# Side-chain replacements in a minibinder against a bacterial YCII-related protein

The site on this bacterial YCII-related domain-containing protein posed a mixed chemical problem. Its helices and strands presented aromatic rings beside charged side chains and polar backbone groups, so a binder had to cover nonpolar surface while compensating any polar atoms it removed from water.

Target sequence: MAKEIILYNLRADVKEEDYVKWCASYKGPLLLSLPGAKSFTLVKMMGGITGNGQKGTSPGPTGSPYQFIGIMDTTGLEEWGKAHETKAFKEEFFPQWFSKWVADFYVLGGVEVYYGEKK

Starting binder, 89 residues: EERRFFRFSERERRRLRRRARRIRERFRGRSEAEREQARRSLQLLEYAVMYPGGLDLARAVAKVLPPDEQRVFREVFRDFLRAYREERR

The predicted pose of the binder on its target:
Amino acid sequence: MAKEIILYNLRADVKEEDYVKWCASYKGPLLLSLPGAKSFTLVKMMGGITGNGQKGTSPGPTGSPYQFIGIMDTTGLEEWGKAHETKAFKEEFFPQWFSKWVADFYVLGGVEVYYGEKK
Amino acid sequence: EERRFFRFSERERRRLRRRARRIRERFRGRSEAEREQARRSLQLLEYAVMYPGGLDLARAVAKVLPPDEQRVFREVFRDFLRAYREERR
């Protein structure tokens, strides 16, 4: 499965608590309604575990350059790319996310090469 | 291949990043706020061009920015679009 992974920091003028509530009530459900979406995970970074991690352009917790990681599991990046053309995404969701909530972000694309669960 | 996964080859992506860096350098003498908004605008545009319709997404973002941020965004967008078109010939 192809994954879109977004690492990001919030704007200094918003509260993390408010962002998490907005994600649960709006961002998550909306993204999961779009073409190519399989699952969405939001991870709050608690800090770096090893070494001398370099901070990003905005403050993250100690040893982490970013405050959050969003992980979208998709049916494929081509199909997930079509989600970006929808009115809900491009005219409603993303402008809000970028302009109100996010200070800095970095987007990665990858493919799942192994998946395992503990029995 | 790489082009099927990304819209651009690694070489094309490197060239676009170089063009974006040159656009950003034009803001060196500007205020801290203008330099930060230019950085955010380029970050958005580099993301946007990787998806079909992404330039329309960037235009939609511009409509909700505060006037001072919108001015910087439009300056950067114009220059980035020119660079983007030149890389496509």

All structures and binding changes described here were computational predictions, not experimental observations.

## 1. Y47→H and P52→I

Y47→H with P52→I, both in binder helix 2, was predicted to come out behind the starting design. Y47 had hydrogen-bonded to target H84 and packed against H84, F94, F105 and V107; the smaller histidine retained only F105 and V107. I52 reached target H84, but binder Y51 lost its hydrogen bond to target E4.

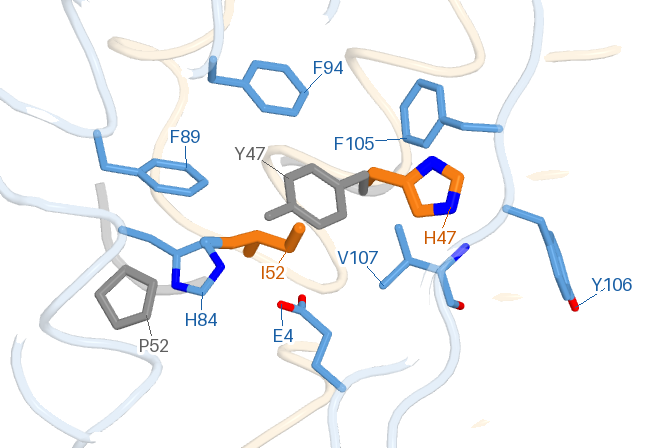
Y47→H and P52→I near target H84, F94, F105 and V107, with old side chains gray, new ones orange and target residues blue. In every panel, a dashed line is a polar contact in that particular model; only those that persist from model to model count as bonds in the text.

## 2. V64→L

Introduced into binder helix 3, V64→L was a setback for predicted binding. Leucine touched target P95 just as valine had, while binder Q43 lost its hydrogen bond to target D104. The local contacts did not explain the decline.

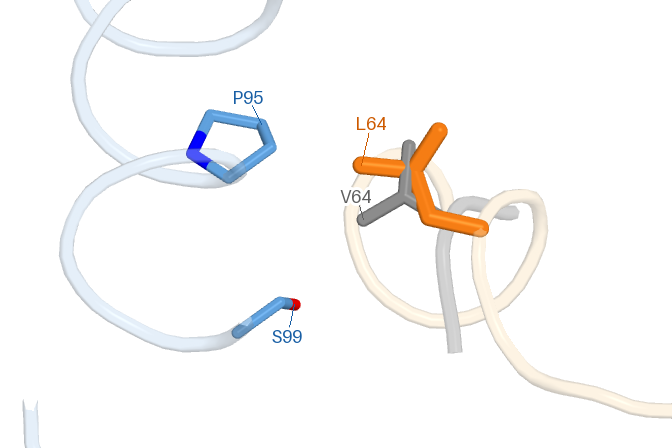
V64→L beside target P95 and S99.

## 3. L57→Y and V61→W

With L57→Y and V61→W in helix 3, the binder ended up binding far worse in the model. Position 57 kept target K90 and F94 but lost F89, and position 61 kept P95 but lost F94 and F98. The larger rings probably fitted this helical surface poorly.

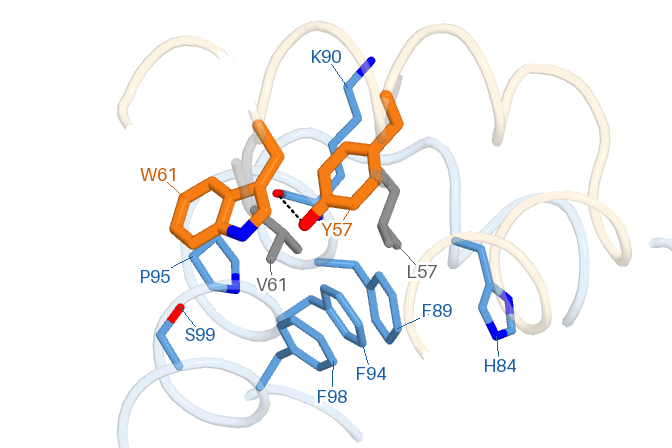
L57→Y and V61→W with target F89, K90, F94, P95 and F98.

## 4. R39→K and L65→F

R39→K in binder helix 2, with L65→F in a loop, was expected to fall far behind the running best. Arginine had touched target T57, hydrogen-bonded to the A103 backbone and formed a salt bridge with D104. Lysine, despite its equal charge, found no stable partner. F65 gained target F98, but binder Q43 lost its bond to the target F105 backbone. The polar losses may have outweighed the added packing.

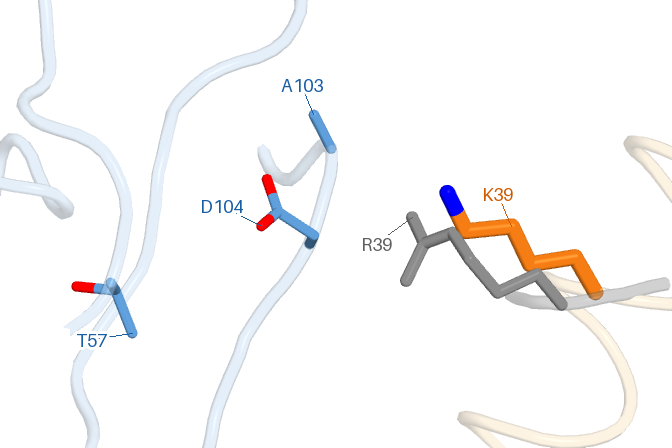
R39→K near target T57, A103 and D104.

## 5. V61→T

In binder helix 3, V61→T was an improvement for computed binding and became the running best. Threonine, similar to valine in shape, preserved the packing on target F94, P95 and F98. Its hydroxyl may have suited a partly exposed position, although no new contact accounted for the gain.

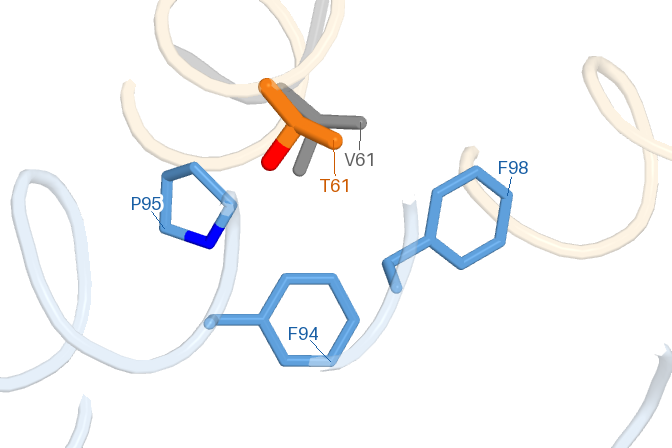
V61→T against target F94, P95 and F98.

## 6. L57→Y and V64→F

As for L57→Y with V64→F in helix 3, modelled binding ended up far worse. L57 had rested on target F89, K90 and F94, and V64 on P95. The variant could not be placed reliably, so crowding by the rings remained only a possible explanation.

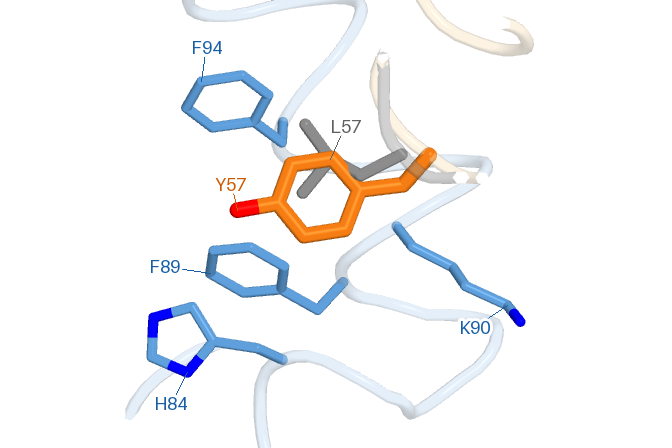
L57→Y with target H84, F89, K90 and F94.

## 7. Y47→R and Y51→H

Y47→R and Y51→H in helix 2 were predicted to leave the binder far behind the running best. R47 reproduced tyrosine's hydrogen bond to target H84 and its packing on F94, F105 and V107, while position 51 still touched H84. These unchanged contacts offered no explanation, though burying a charge among nonpolar groups could have been costly.

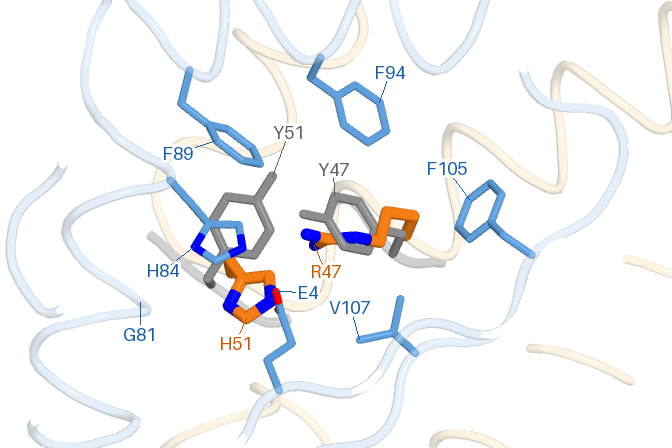
Y47→R and Y51→H near target H84, F94, F105 and V107.

## 8. Y51→V and A60→E

Together, Y51→V in binder helix 2 and A60→E in helix 3 improved predicted binding, and both were carried forward. Valine maintained contact with target H84, and neighboring binder P52 gained target G81, perhaps because the helix could settle closer. E60 packed on target E91 as alanine had, despite bringing like charges together. Neither replacement could be credited alone.

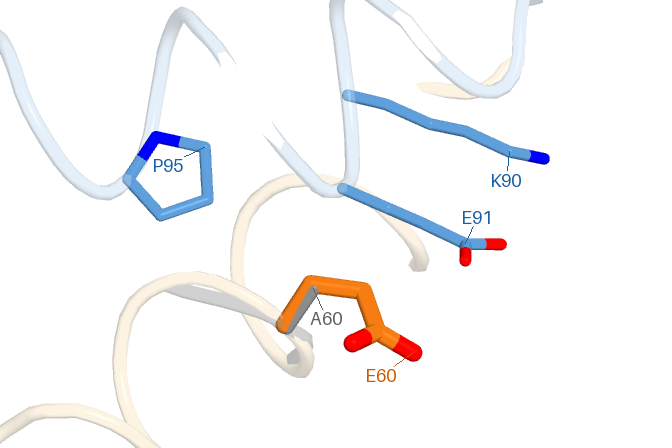
A60→E beside target K90, E91 and P95.

## 9. V51→I

With V51→I, the binder was predicted to bind about as well as before, and valine stayed. Both side chains lay against target H84, and isoleucine's extra carbon found no new partner.

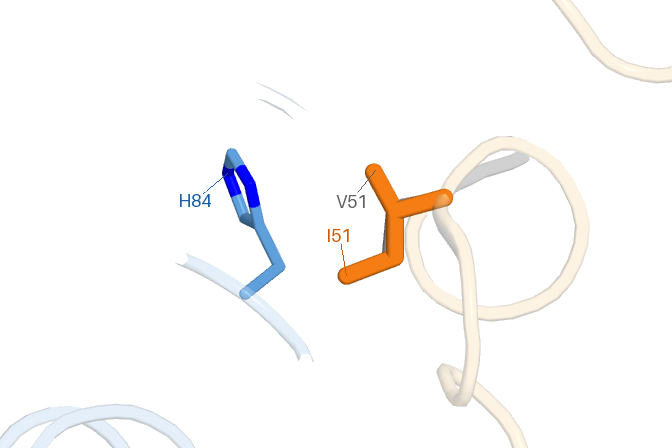
V51→I beside target H84.

## 10. T61→V

The reversal T61→V came out behind the running best in the computation. Valine added target F94 to threonine's contacts with P95 and F98, and binder E60 gained target K90. Threonine was thus preferred again, for reasons the packing did not reveal.

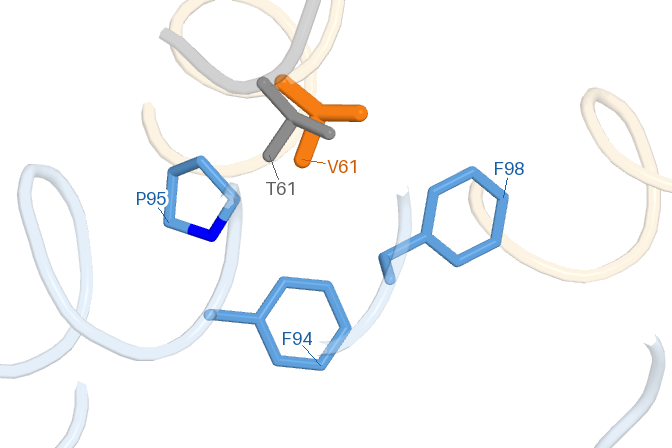
T61→V with target F94, P95 and F98.

## 11. Q43→N and P52→V

Introduced into binder helix 2, Q43→N with P52→V was a gain for modelled binding and became the running best. Q43 had by then only packed on target D104 and F105; the shorter asparagine hydrogen-bonded to the F105 backbone. Position 52 exchanged target G81 and E85 for H84, while binder Y47 lost its hydrogen bond to that histidine. Binder F5 gained target L108 and G109, and binder L65 gained target F98. The backbone bond, the removal of proline from a helix, or both may have helped.

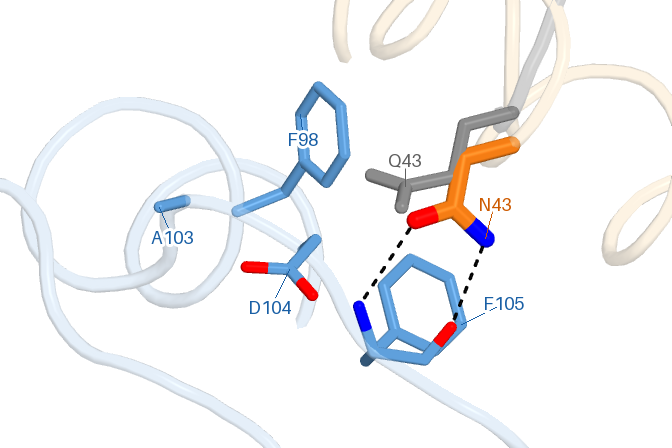
Q43→N near target F98, A103, D104 and F105.

## 12. Y47→W

After Y47→W, the binder ended up with weaker predicted binding. Tryptophan kept target F94 and V107 and added H84 and F89, but gave up F105. The broader ring may have fitted less well against the target strand.

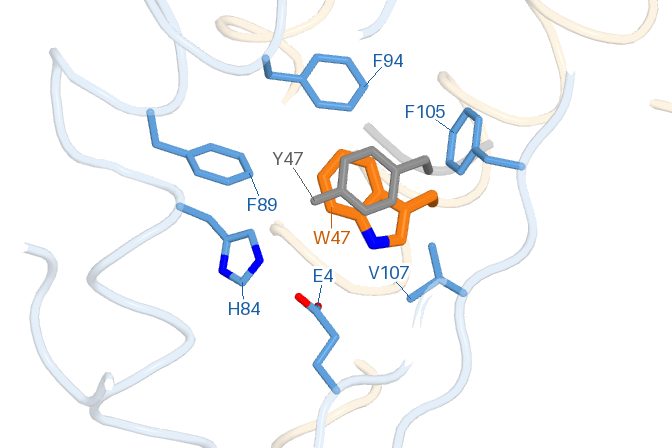
Y47→W among target H84, F89, F94, F105 and V107.

## 13. R4→M and Y47→H

R4→M with Y47→H was expected to trail the running best. Binder loop position 4 only grazed target L77 and E78 with either side chain. H47 kept tyrosine's partners, target F94, F105 and V107, so the cause was unclear, though a smaller, more polar ring might have covered them less well.

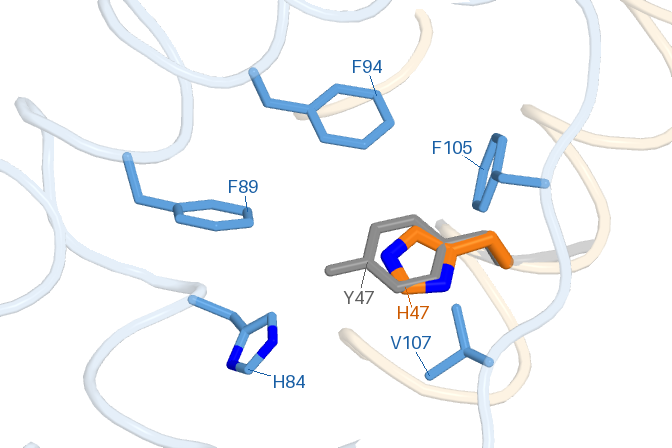
Y47→H with target F94, F105 and V107.

## 14. E1→G and V51→L

E1→G with V51→L was a setback for computed binding. The binder's first residue had no lasting target contact in either form. V51 had only brushed target E4 and H84, whereas leucine reached V107, and binder Y47 regained its hydrogen bond to target H84. These gains left the decline unexplained.

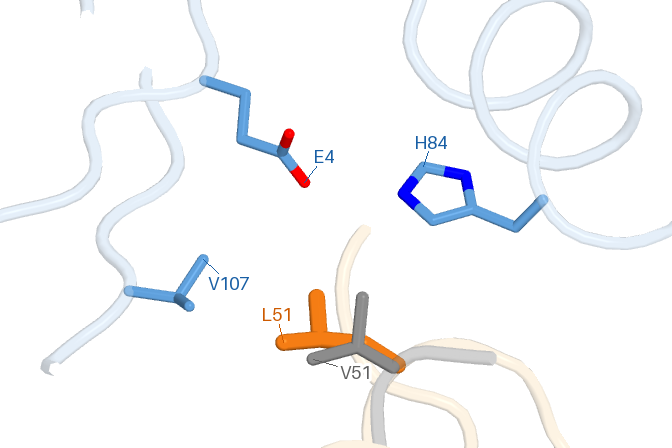
V51→L near target E4, H84 and V107.

## 15. D56→A and E60→Y

As for D56→A with E60→Y in helix 3, predicted binding stayed about the same, and neither was kept. Alanine gave up a salt bridge to target K90, while tyrosine replaced the like-charge pairing with target E91 by a hydrogen bond. The effects may have cancelled.

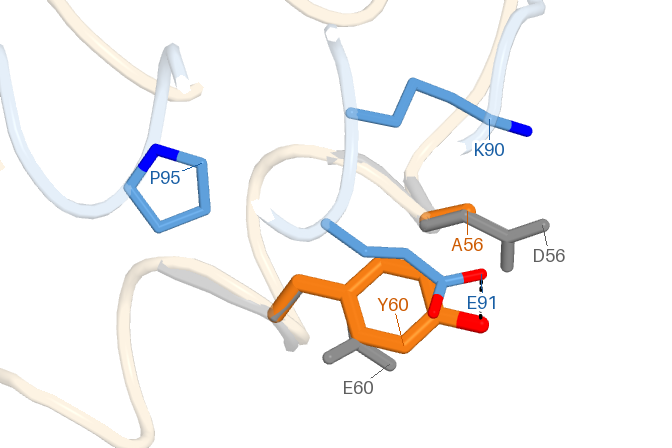
D56→A and E60→Y beside target K90, E91 and P95.

## 16. R40→W and N43→M

R40→W and N43→M in binder helix 2 were predicted to finish far behind the running best. Although close to positively charged target R11, arginine had hydrogen-bonded to the backbone of target F98, V102 and A103, and asparagine to that of F105. W40 merely packed on target F98 and S99, and M43 on F98, D104 and F105. Nonpolar contact apparently could not substitute for those bonds.

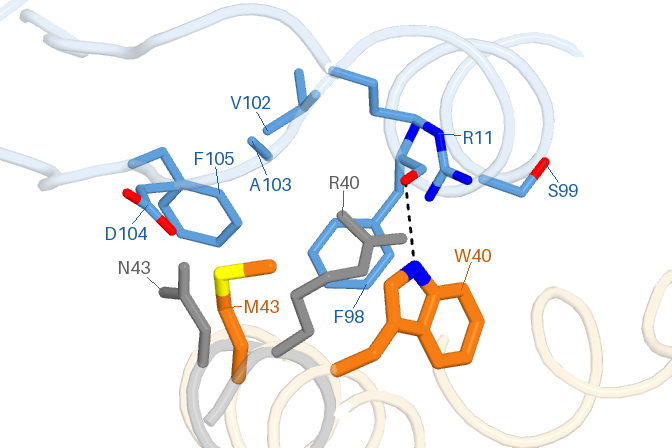
R40→W and N43→M with target F98, V102, A103 and F105.

## 17. R40→I and L65→S

Introduced together, R40→I and L65→S weakened modelled binding. Isoleucine touched target F98 and D104 but lacked arginine's backbone bonds, and serine surrendered leucine's packing on target F98 and S99. Either loss could have outweighed the salt bridge gained between binder R39 and target D104.

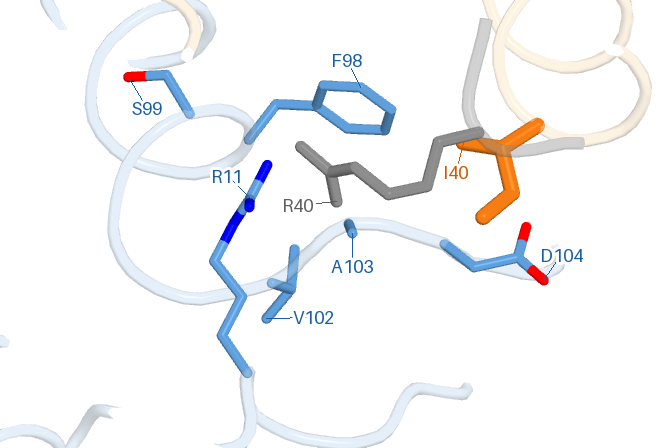
R40→I near target F98, V102, A103 and D104.

## Final design and site preferences

The best design came from round 11. It carried Q43→N, Y51→V, P52→V, A60→E and V61→T, and was predicted to bind far better than the start, with a confidently modelled interface.

Final sequence: EERRFFRFSERERRRLRRRARRIRERFRGRSEAEREQARRSLNLLEYAVMVVGGLDLARETAKVLPPDEQRVFREVFRDFLRAYREERR

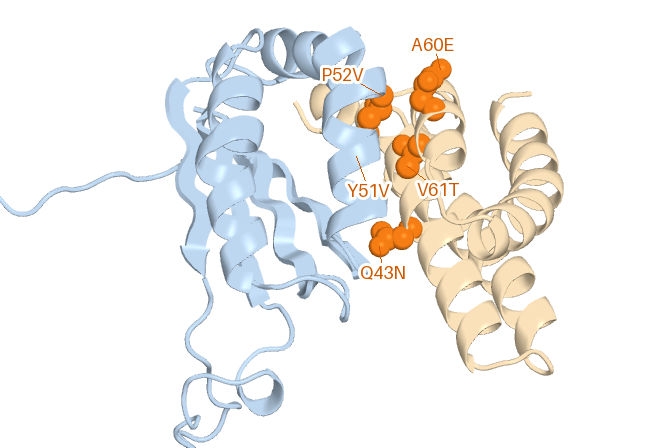
The final complex, with the target pale blue, the binder pale orange and side chains differing from the start as orange spheres.

The predictions favored hydrogen bonds to the target backbone from binder R40 and N43, beside nonpolar cover for target F94, F98 and F105 from binder L44, Y47, L57 and L65. Binder F5 extended that cover toward target L77 and V107. Compact, branched side chains suited the target's helical surface: threonine at binder position 61, valine at 64, and valine or isoleucine at 51. N43, V51, V52 and E60 entered only in pairs, so their individual contributions remained uncertain.

The predictions disfavored designs that traded backbone hydrogen bonds for hydrophobic packing, replaced binder Y47 with histidine, arginine or tryptophan, or combined large aromatic rings at binder position 57 and at 61 or 64.